# Fitting an antibody to a YHS domain protein

How can antibody loops grip a surface that mixes greasy side chains with polar and charged ones? They must cover the hydrophobic patches while leaving buried polar groups with partners. That is the problem posed by this site on a YHS domain-containing (seleno)protein from an uncultured Ruegeria species. All structures and outcomes here are computed predictions, untested by experiment.

Target: MFYTANGLAVSGYDAVTYFKIGTPMPGKPDISLMWKGAVWRFASEENRDRFERNPRAFAPQFGGYCAYAMVQGLLSSTDPRAWQIVDGKLYLTHSATIERVWKQNVSQNIREAEGHWPQVLYH

Starting antibody Fv: VH: EVQLVQSGRGLVRPGGSLRLSCAASGFTFSKDIMSWVRQGPGMGLEWVSTISRSGGRSYYVDSVKGRFTISRDNSKDTLFLHMTSLRAEDTAVYYCAKFVVSYLGRQYSASWGQGTLVTVSS VL: DIVMTQSPSTLSASVGDRVTITCRASQSDDNLDAWYQQKPGKAPKLLMYKSNILQTGVPSRFSGSGSGTEFTLTISSLQTDDFATYYCQKFLFVFYTFGPGTKVEIK

In silico complex, binder last:
């Protein structure tokens, strides 16, 4: 289950560009696909093809919910420009402010967030 | 029904120490973060500290860092605030509080203890 | 660190008046917002959150608007029970900040 804004994963940003060029980029509306209940947009057809071949290589951890909120066992929205790749995995956070707090203890934050995911989805 | 029952008032000299307690009932204590909020005489509300569900993480307002320690005993459903190196400006009513935020902030509730007056004076 | 202000700090009004209290935050974060009422010697009482979601039992004369860096609390027709101090709050996850308060007094 992925966090979506108006049905869009990663708020319509291209999930592949984080890995390929290290930059968040908006995807184009006409370059998209549906995967796991969300619409994924891409900046190029090449990136869409890369994602389609192996979506789990590029999809954000914790369903694209805020990684720092996940440390607290909470679900929160994310800003696609507040991101970090750690050991080949994409983490999104709520804002630039939360991104800074997240980065202060990344290894511990990941471990604790993993303890809540995916159980946090079930009330 | 959520209930937060706090320890009685405290009088302490500057430099002294005091431990506040807050007994919780009516909810599963270990599933919620807990906070302390204080209010000086004639002053506004000031958030003091928050503790994670397990007690593994604690957060403090800058003015109390290094002097105050928040803790919890989930087996006894009790929240604590251990205060040391107390100053006159720490004089306040201290409230324990439960602020519950649900899925994406769609629900919010707040429960407060009755308050504990702490007076720091010579 | 979010710096919060409220205006006015003190407000004198009569029963029946429309009053508006404004809260400003220093940053344009998507933090959630809330309003509390507090009477002397009592714990604060949550009135509303997310600008306009009223708690059960809060009269409809209370309303809110705005978000982000500026949000308001309005009492459409002030009643005797409404003379109190009002605090705004911003919160996100485990982070909580209160405004300095607005005291509403009898004119």
């Amino acid at each position: 289950m992925f966090y979506t804004a108006n049905g869009l994963a990663v708020s319509g940003y291209d999930a592949v560009t984080y890995f390929k060029i290290g930059t968040p980029m908006p995807g184009k509306p006409d370059i998209s696909l549906m995967w796991k209940g969300a619409v994924w947009r891409f900046a190029s057809e090449e990136n869409r093809d890369r994602f389609e071949r192996n979506p789990r290589a590029f999809a954000p951890q914790f369903g694209g919910y805020c990684a720092y909120a996940m440390v607290q066992g909470l679900l929160s929205s994310t800003d696609p420009r507040a991101w970090q790749i750690v050991d080949g995995k994409l983490y999104l956070t709520h804002s630039a402010t939360i991104e800074r707090v997240w980065k202060q203890n990344v290894s511990q934050n990941i471990r604790e967030a993993e303890g809540h995911w995916p159980q946090v989805l079930y009330h | 029904e959520v209930q937060l029952v706090q320890s009685g008032r405290g009088l302490v000299r500057p430099g002294g120490s005091l431990r506040l307690s807050c007994a919780a009932s009516g909810f599963t204590f270990s599933k919620d973060i807990m906070s302390w909020v204080r209010q000086g005489p004639g002053m506004g509300l000031e958030w003091v500290s928050t503790i994670s569900r397990s007690g593994g993480r604690s957060y403090y307002v800058d003015s109390v860092k290094g002097r105050f320690t928040i803790s919890r005993d989930n087996s006894k459903d009790t929240l604590f605030l251990h205060m040391t190196s107390l100053r006159a400006e720490d004089t306040a009513v201290y409230y324990c509080a439960k602020f519950v935020v649900s899925y994406l902030g769609r629900q919010y509730s707040a429960s407060w203890g009755q308050g504990t007056l702490v007076t720091v004076s010579s | 660190d979010i710096v919060m202000t409220q205006s006015p700090s003190t407000l004198s009004a009569s029963v029946g008046d429309r009053v508006t209290i404004t809260c400003r935050a220093s940053q344009s974060d998507d933090n959630l917002d809330a309003w509390y009422q507090q009477k002397p010697g009592k714990a604060p009482k949550l009135l509303m959150y997310k600008s306009n979601i009223l708690q059960t039992g809060v009269p409809s004369r209370f309303s809110g608007s705005g978000s982000g860096t500026e949000f308001t609390l309005t009492i459409s027709s002030l009643q005797t029970d409404d003379f109190a101090t009002y605090y705004c709050q911003k919160f996100l996850f485990v982070f909580y900040t209160f405004g300095p308060g607005t005291k509403v007094e009898i004119k």

H: and L: mark the binder's heavy and light chains, and unprefixed residues belong to the target. Numbering is sequential along each chain. Each candidate is made from, and compared with, the best design so far.

## Candidate 1

H:p.Arg57Lys/L:p.Phe93Leu changes two loops. H:Arg57, in CDR-H2, lies against Val71, hydrogen-bonds to Asn109 and forms a salt bridge with Glu112. L:Phe93, in CDR-L3, nestles among Cys66, Tyr68, Ala69, Leu74, Ser76, His94 and Ile98. Should we prioritize making this candidate?

No, predicted binding falls sharply, and no reliable complex emerges. Lysine keeps the charge and leucine the hydrophobicity, so shape probably matters at one or both positions.

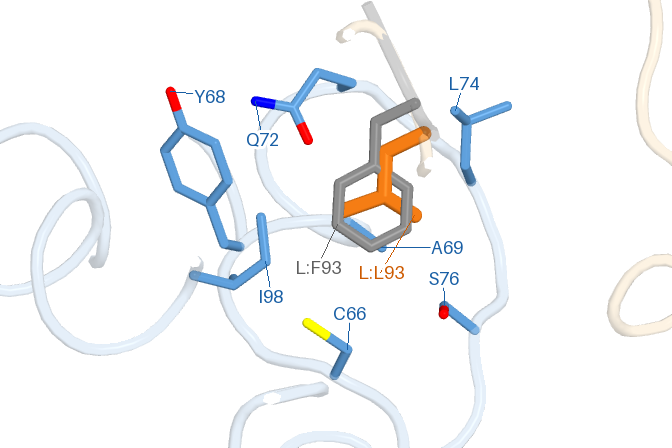
L:p.Phe93Leu is shown near Tyr68, Ala69 and Ile98, with the old side chain gray, the new one orange and target residues blue. The close-ups each come from a single predicted structure, whose polar contacts are dashed; some don't hold up in repeat predictions, and the text doesn't count them.

## Candidate 2

H:p.Arg57Ser/L:p.Asp29Glu replaces the arginine facing Asn109 and Glu112, and lengthens a CDR-L1 residue that grazes Thr97. Is predicted binding better, or not?

It is much worse, and the binder's placement is uncertain. Serine is short and uncharged, so the missing salt bridge is a plausible cause, though the mutations are not separated.

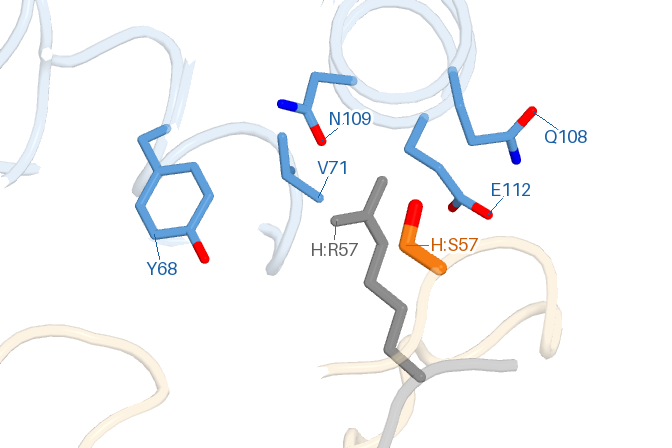
H:p.Arg57Ser is shown with Val71, Asn109 and Glu112.

## Candidate 3

H:p.Leu104Tyr/L:p.Phe93Asn alters both CDR3 loops. H:Leu104 touches Tyr65, Leu75 and Ser76 and shares a backbone hydrogen bond with Leu75, while L:Phe93 sits between Cys66, Leu74 and their neighbours. Does this cost any predicted binding?

Yes, some is lost. The tyrosine keeps Tyr65 and Leu75 but loses Ser76 and the backbone bond. The asparagine hydrogen-bonds to the Ala69 backbone, yet packs only against Tyr68, Ala69 and Ile98, and L:Phe95 loses Tyr68. The new bond probably cannot repay the lost packing.

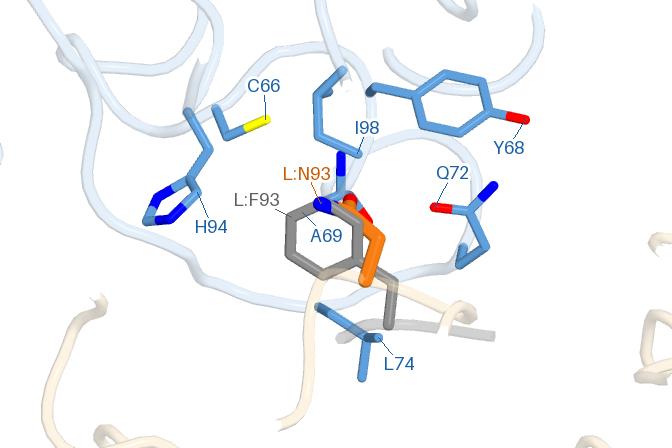
L:p.Phe93Asn is shown with Tyr68, Ala69 and Ile98.

## Candidate 4

H:p.Arg53Leu/L:p.Asp30Tyr replaces a CDR-H2 residue resting on Gly73 and a CDR-L1 residue resting on His94. What is it likely to do to binding?

Likely nothing: the prediction is about the same, and the starting design stays. The leucine only brushes Gln72 and His116, and the tyrosine has no lasting contact. However, L:Asp29 now hydrogen-bonds to His94 and Ser95, which may compensate.

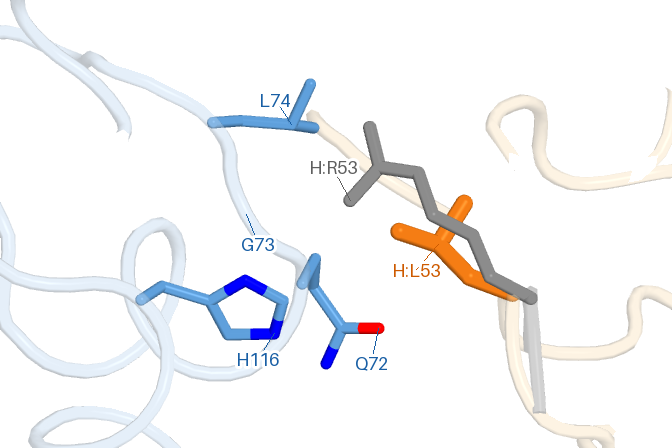
H:p.Arg53Leu is shown with Gln72, Gly73 and His116.

## Candidate 5

H:p.Arg57Thr/H:p.Tyr103Pro removes the arginine that pairs with Glu112 and a CDR-H3 tyrosine that hydrogen-bonds to Tyr65 and touches Leu75. Is it likely to strengthen binding?

No, it is predicted to weaken it greatly, leaving no dependable binding geometry. Threonine cannot form the salt bridge, while proline lacks the hydroxyl and constrains the loop. Either could be responsible.

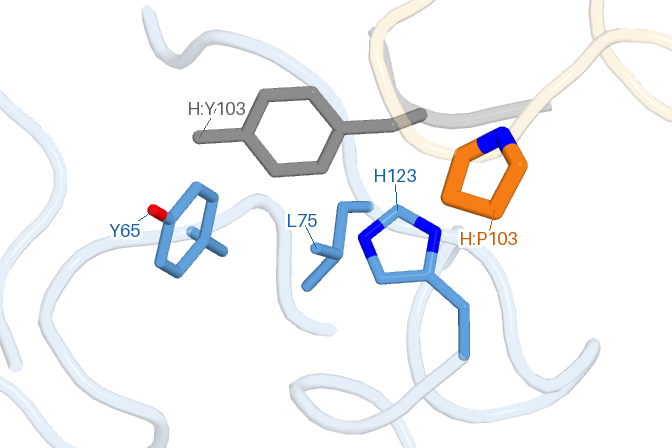
H:p.Tyr103Pro, laid onto the earlier design's pose, is shown with Tyr65 and Leu75.

## Candidate 6

H:p.Arg57Phe/H:p.Leu104Phe puts rings in place of the arginine over Val71 and Glu112 and the leucine against Tyr65, Leu75 and Ser76. Does it deserve priority?

No, computed binding drops steeply, and the complex is poorly defined. A phenyl ring could cover Val71, but it offers no polar partner to Asn109 or Glu112. The second ring's contribution is unknown.

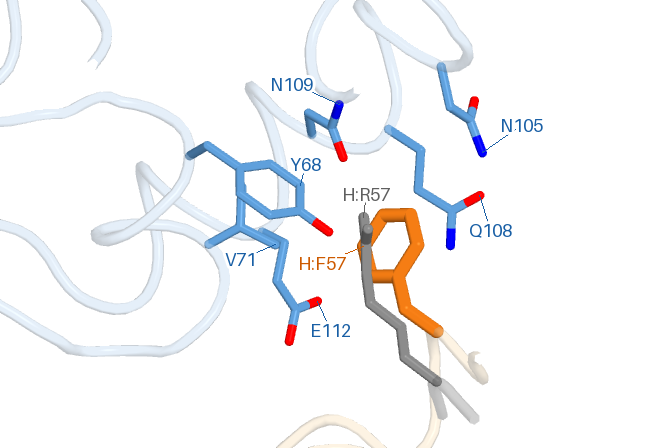
H:p.Arg57Phe is shown with Val71, Asn109 and Glu112.

## Candidate 7

H:p.Arg53Met/L:p.Asp29Gln neutralizes the residue on Gly73 and the one skimming Thr97. Is binding expected to be better afterward?

Better, yes, in the prediction, and both mutations are carried forward. The methionine still rests on Gly73, while the glutamine makes no persistent contact. A flexible, uncharged chain may suit the exposed backbone at this glycine, but the contacts do not explain the gain.

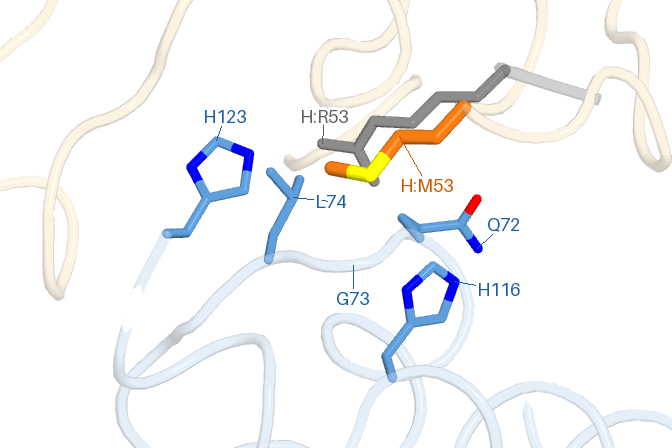
H:p.Arg53Met is shown with Gln72, Gly73 and Leu74.

## Candidate 8

L:p.Leu92Arg/L:p.Phe95Val changes CDR-L3, where the leucine meets His94 and Ile98 and the phenylalanine meets Tyr68. Does it cost anything in modelled binding?

Yes, a great deal, and no convincing arrangement is found. A charge beside Ile98 is probably unwelcome, and valine may be too short to reach Tyr68.

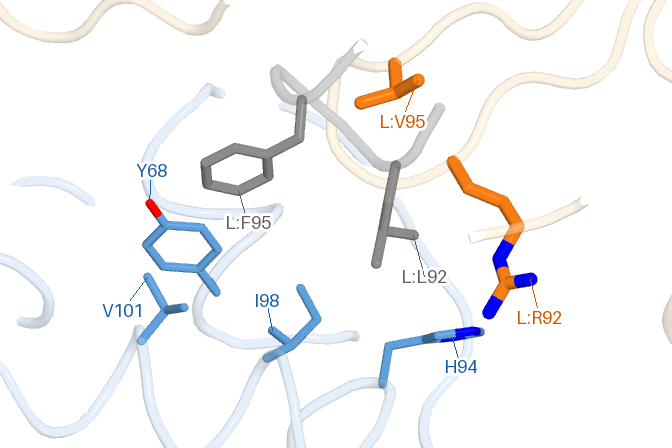
L:p.Leu92Arg/L:p.Phe95Val is shown with Tyr68, His94, Ile98 and Val101.

## Candidate 9

L:p.Asp30Asn/L:p.Val94Ser alters two light-chain contacts. In the best design so far, L:Asp30 hydrogen-bonds to Ser95 and makes a backbone hydrogen bond with His94, while L:Val94 leans on Gln72. What is the likely effect on binding?

It is predicted to diminish greatly, with the binder's position left unresolved. Asparagine may be a weaker acceptor for Ser95, and serine offers Gln72 less nonpolar surface. Neither effect is isolated.

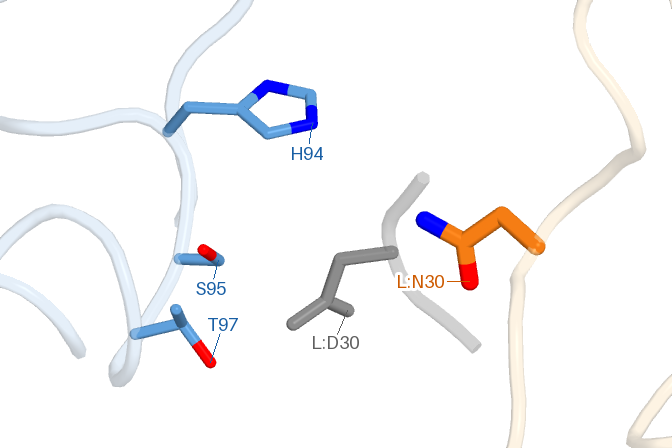
L:p.Asp30Asn, overlaid on the earlier design's pose, is shown with His94 and Ser95.

## Candidate 10

H:p.Arg57His/L:p.Val94Gln replaces the arginine spanning Val71, Asn109 and Glu112 and the valine against Gln72. Is stronger binding likely?

No, the prediction is far weaker and gives no trustworthy complex. Histidine is shorter than arginine and mostly neutral, so it probably serves Glu112 poorly. Glutamine may also fit the valine's space badly.

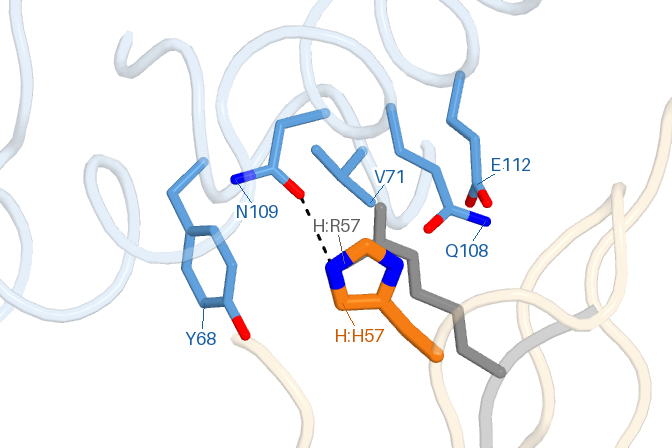
H:p.Arg57His is shown with Val71, Asn109 and Glu112.

## Candidate 11

H:p.Val100Thr/H:p.Ser102Asp changes two CDR-H3 residues, neither in sustained contact with the target. Should it be prioritized?

Yes, predicted binding rises, and both mutations join the best design so far. The new residues also stay clear of the target, so contacts offer no explanation. They might help shape the loop that presents H:Tyr103 and H:Leu104.

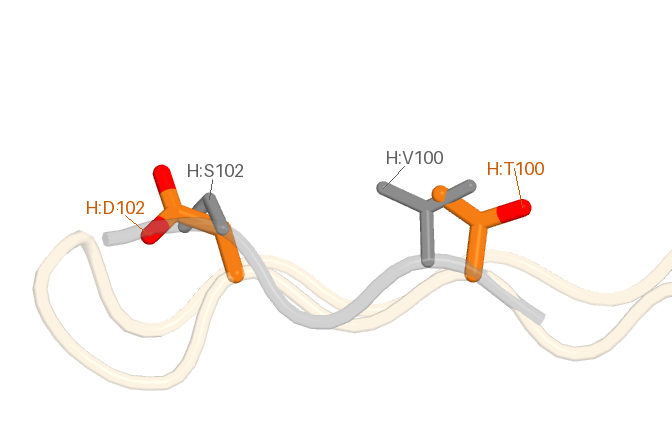
H:p.Val100Thr/H:p.Ser102Asp is shown, with no target residue near enough to draw.

## Candidate 12

L:p.Asp30Met/L:p.Phe93Leu replaces the aspartate bonded to His94 and Ser95 and the ring lodged among Cys66, Ala69, Leu74, Ser76, His94 and Ile98. Is computed binding better, or not?

It is worse. The methionine merely grazes His94, and the leucine retains only Ala69 and Ile98. Elsewhere, H:Arg57 loses its packing against Glu112, and L:Phe95 loses Tyr68. Leucine seems to underfill the pocket, though the missing hydrogen bonds may matter too.

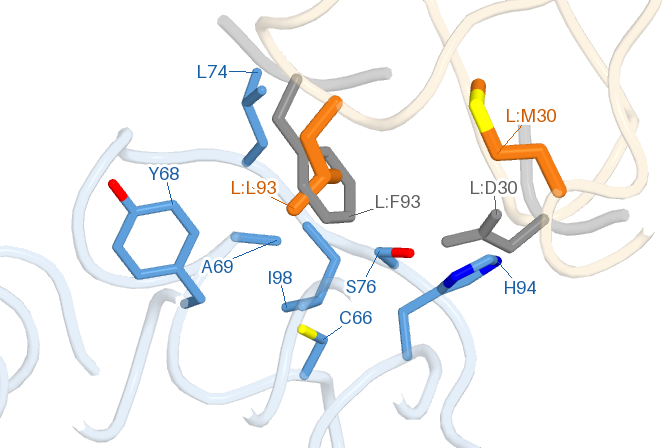
L:p.Asp30Met/L:p.Phe93Leu is shown with Ala69, His94 and Ile98.

## Candidate 13

H:p.Met53Arg/H:p.Thr100Val restores two starting residues, replacing the methionine on Gly73 and a threonine that lies off the target. Is there a cost in predicted binding?

Yes, it declines. The arginine rests on Gly73 and adds hydrogen bonds to the Gln72 and Gly73 backbone, while the valine makes no lasting contact. Those bonds may not repay the cost of stripping water from a charge, or the threonine may matter to the loop. The result supports keeping the pair without showing which member counts.

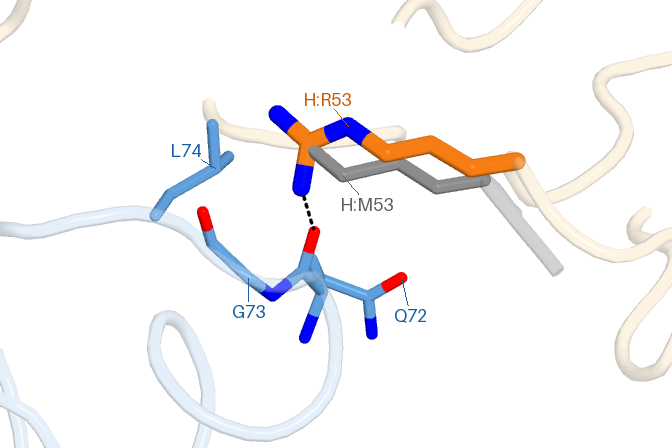
H:p.Met53Arg is shown with Gln72, Gly73 and Leu74.

## Candidate 14

H:p.Gly56Asn/H:p.Arg57Pro changes CDR-H2 neighbours: a glycine with no stable contact and the arginine bonded to Asn109 and Glu112. What should we expect of binding?

A large predicted decrease. The asparagine hydrogen-bonds to Glu112, and the proline touches Val71 and Glu112, but the salt bridge and the Asn109 bond are gone. A neutral hydrogen bond seems a poor substitute, and both mutations could also strain the turn.

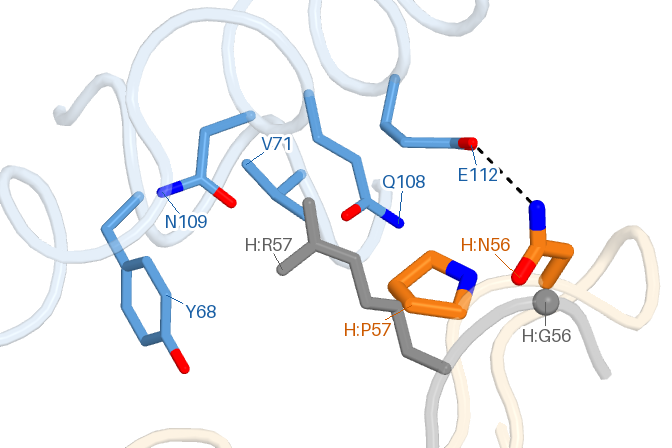
H:p.Gly56Asn/H:p.Arg57Pro is shown with Val71, Asn109 and Glu112.

## Candidate 15

H:p.Arg57Asn/H:p.Leu104Phe exchanges the arginine reaching Asn109 and Glu112 and the leucine that now touches Tyr3, Tyr65, Leu75 and Ser76. Is this likely to strengthen binding?

No, modelled binding is much weaker. The phenylalanine keeps the leucine's partners and adds Ser77, whereas the asparagine only skims Val71, Gln108, Asn109 and Glu112. That points toward the lost arginine, although more contact does not prove the ring harmless.

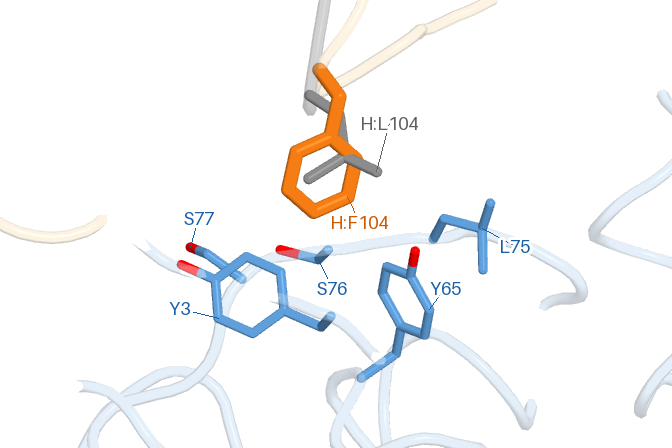
H:p.Leu104Phe is shown with Tyr3, Tyr65, Leu75, Ser76 and Ser77.

## Candidate 16

H:p.Arg57Gln/L:p.Asp30Asn puts amides in place of the charged partners of Glu112 and Ser95. Is it one to prioritize?

No, predicted binding falls a long way, and the binder finds no well-defined position. Amides can hydrogen-bond but cannot form a salt bridge, which probably matters at Glu112. The light-chain mutation may add to the loss.

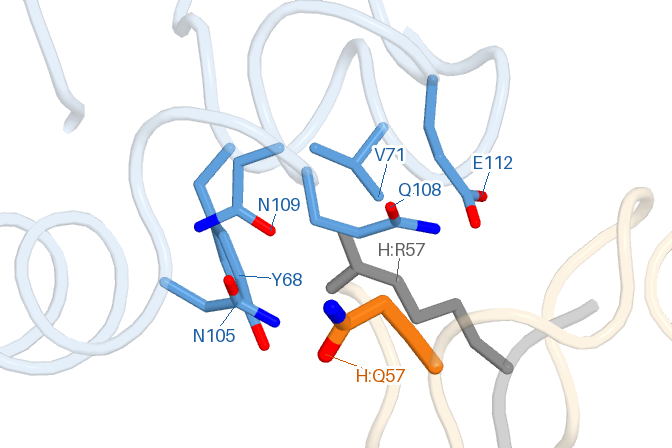
H:p.Arg57Gln is shown with Val71, Asn109 and Glu112.

## Candidate 17

H:p.Ile33Leu/L:p.Asn31Gly changes a CDR-H1 residue that brushes Gln72 and a CDR-L1 residue with no regular contact. Is predicted binding better, or not?

Better, yes, and both mutations are kept. The leucine lightly touches Gln72 and Leu74, while the glycine stays off the target. These faint contacts explain little, though glycine might let the loop settle around L:Asp30.

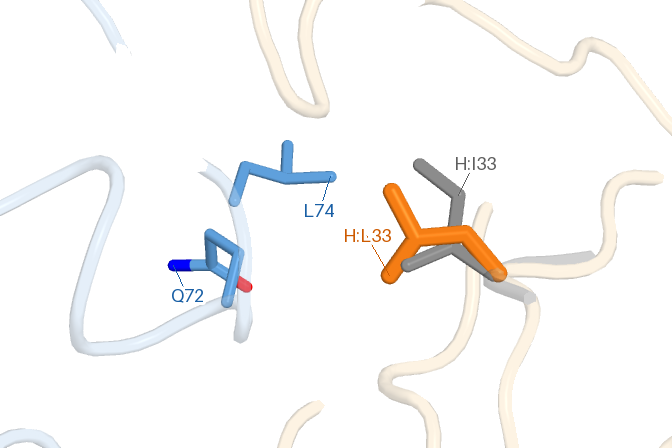
H:p.Ile33Leu is shown with Gln72 and Leu74.

## What this target wants from a binder

Candidate 17 is the best overall, with a confidently modelled interface and predicted binding far better than the starting design's. It carries H:p.Ile33Leu/H:p.Arg53Met/H:p.Val100Thr/H:p.Ser102Asp/L:p.Asp29Gln/L:p.Asn31Gly.

Final design: VH: EVQLVQSGRGLVRPGGSLRLSCAASGFTFSKDLMSWVRQGPGMGLEWVSTISMSGGRSYYVDSVKGRFTISRDNSKDTLFLHMTSLRAEDTAVYYCAKFTVDYLGRQYSASWGQGTLVTVSS VL: DIVMTQSPSTLSASVGDRVTITCRASQSQDGLDAWYQQKPGKAPKLLMYKSNILQTGVPSRFSGSGSGTEFTLTISSLQTDDFATYYCQKFLFVFYTFGPGTKVEIK

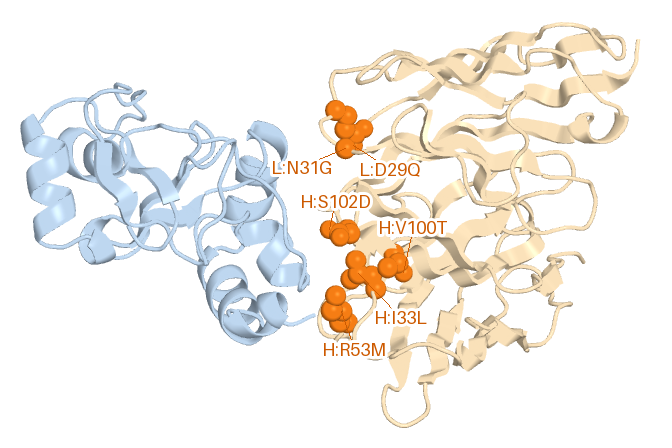
The whole final complex is shown with the target pale blue, the binder pale orange and side chains that differ from the start as orange spheres.

The predictions favor keeping the central contacts and adjusting their surroundings, though the mutations came in pairs and individual roles remain inferences. H:Arg57 appears to supply the long, positive, hydrogen-bonding side chain that Asn109 and Glu112 need. Every candidate replacing it fares far worse, even with lysine.

The predictions also favor a large aromatic ring at L:Phe93, filling the pocket around Ala69, Leu74 and Ile98. Hydrophobic neighbours complete the patch: L:Leu92 on His94 and Ile98, L:Val94 on Gln72, and L:Phe95 on Tyr68 and Val101. H:Leu104 covers Tyr65 and Leu75, with no evidence that a ring does better, and H:Tyr103 rests on Ser76.

Around that core, H:Tyr59 hydrogen-bonds to Tyr68 and Gln72, and the favored designs place methionine on Gly73. His94 and Ser95 seem to want a CDR-L1 hydrogen-bond partner, here L:Asp30, although a neighbouring aspartate may stand in.

The predictions argue against replacing H:Arg57, shrinking the CDR-L3 rings or making that loop's hydrophobic contacts polar. They also caution against judging a design by an added hydrogen bond alone.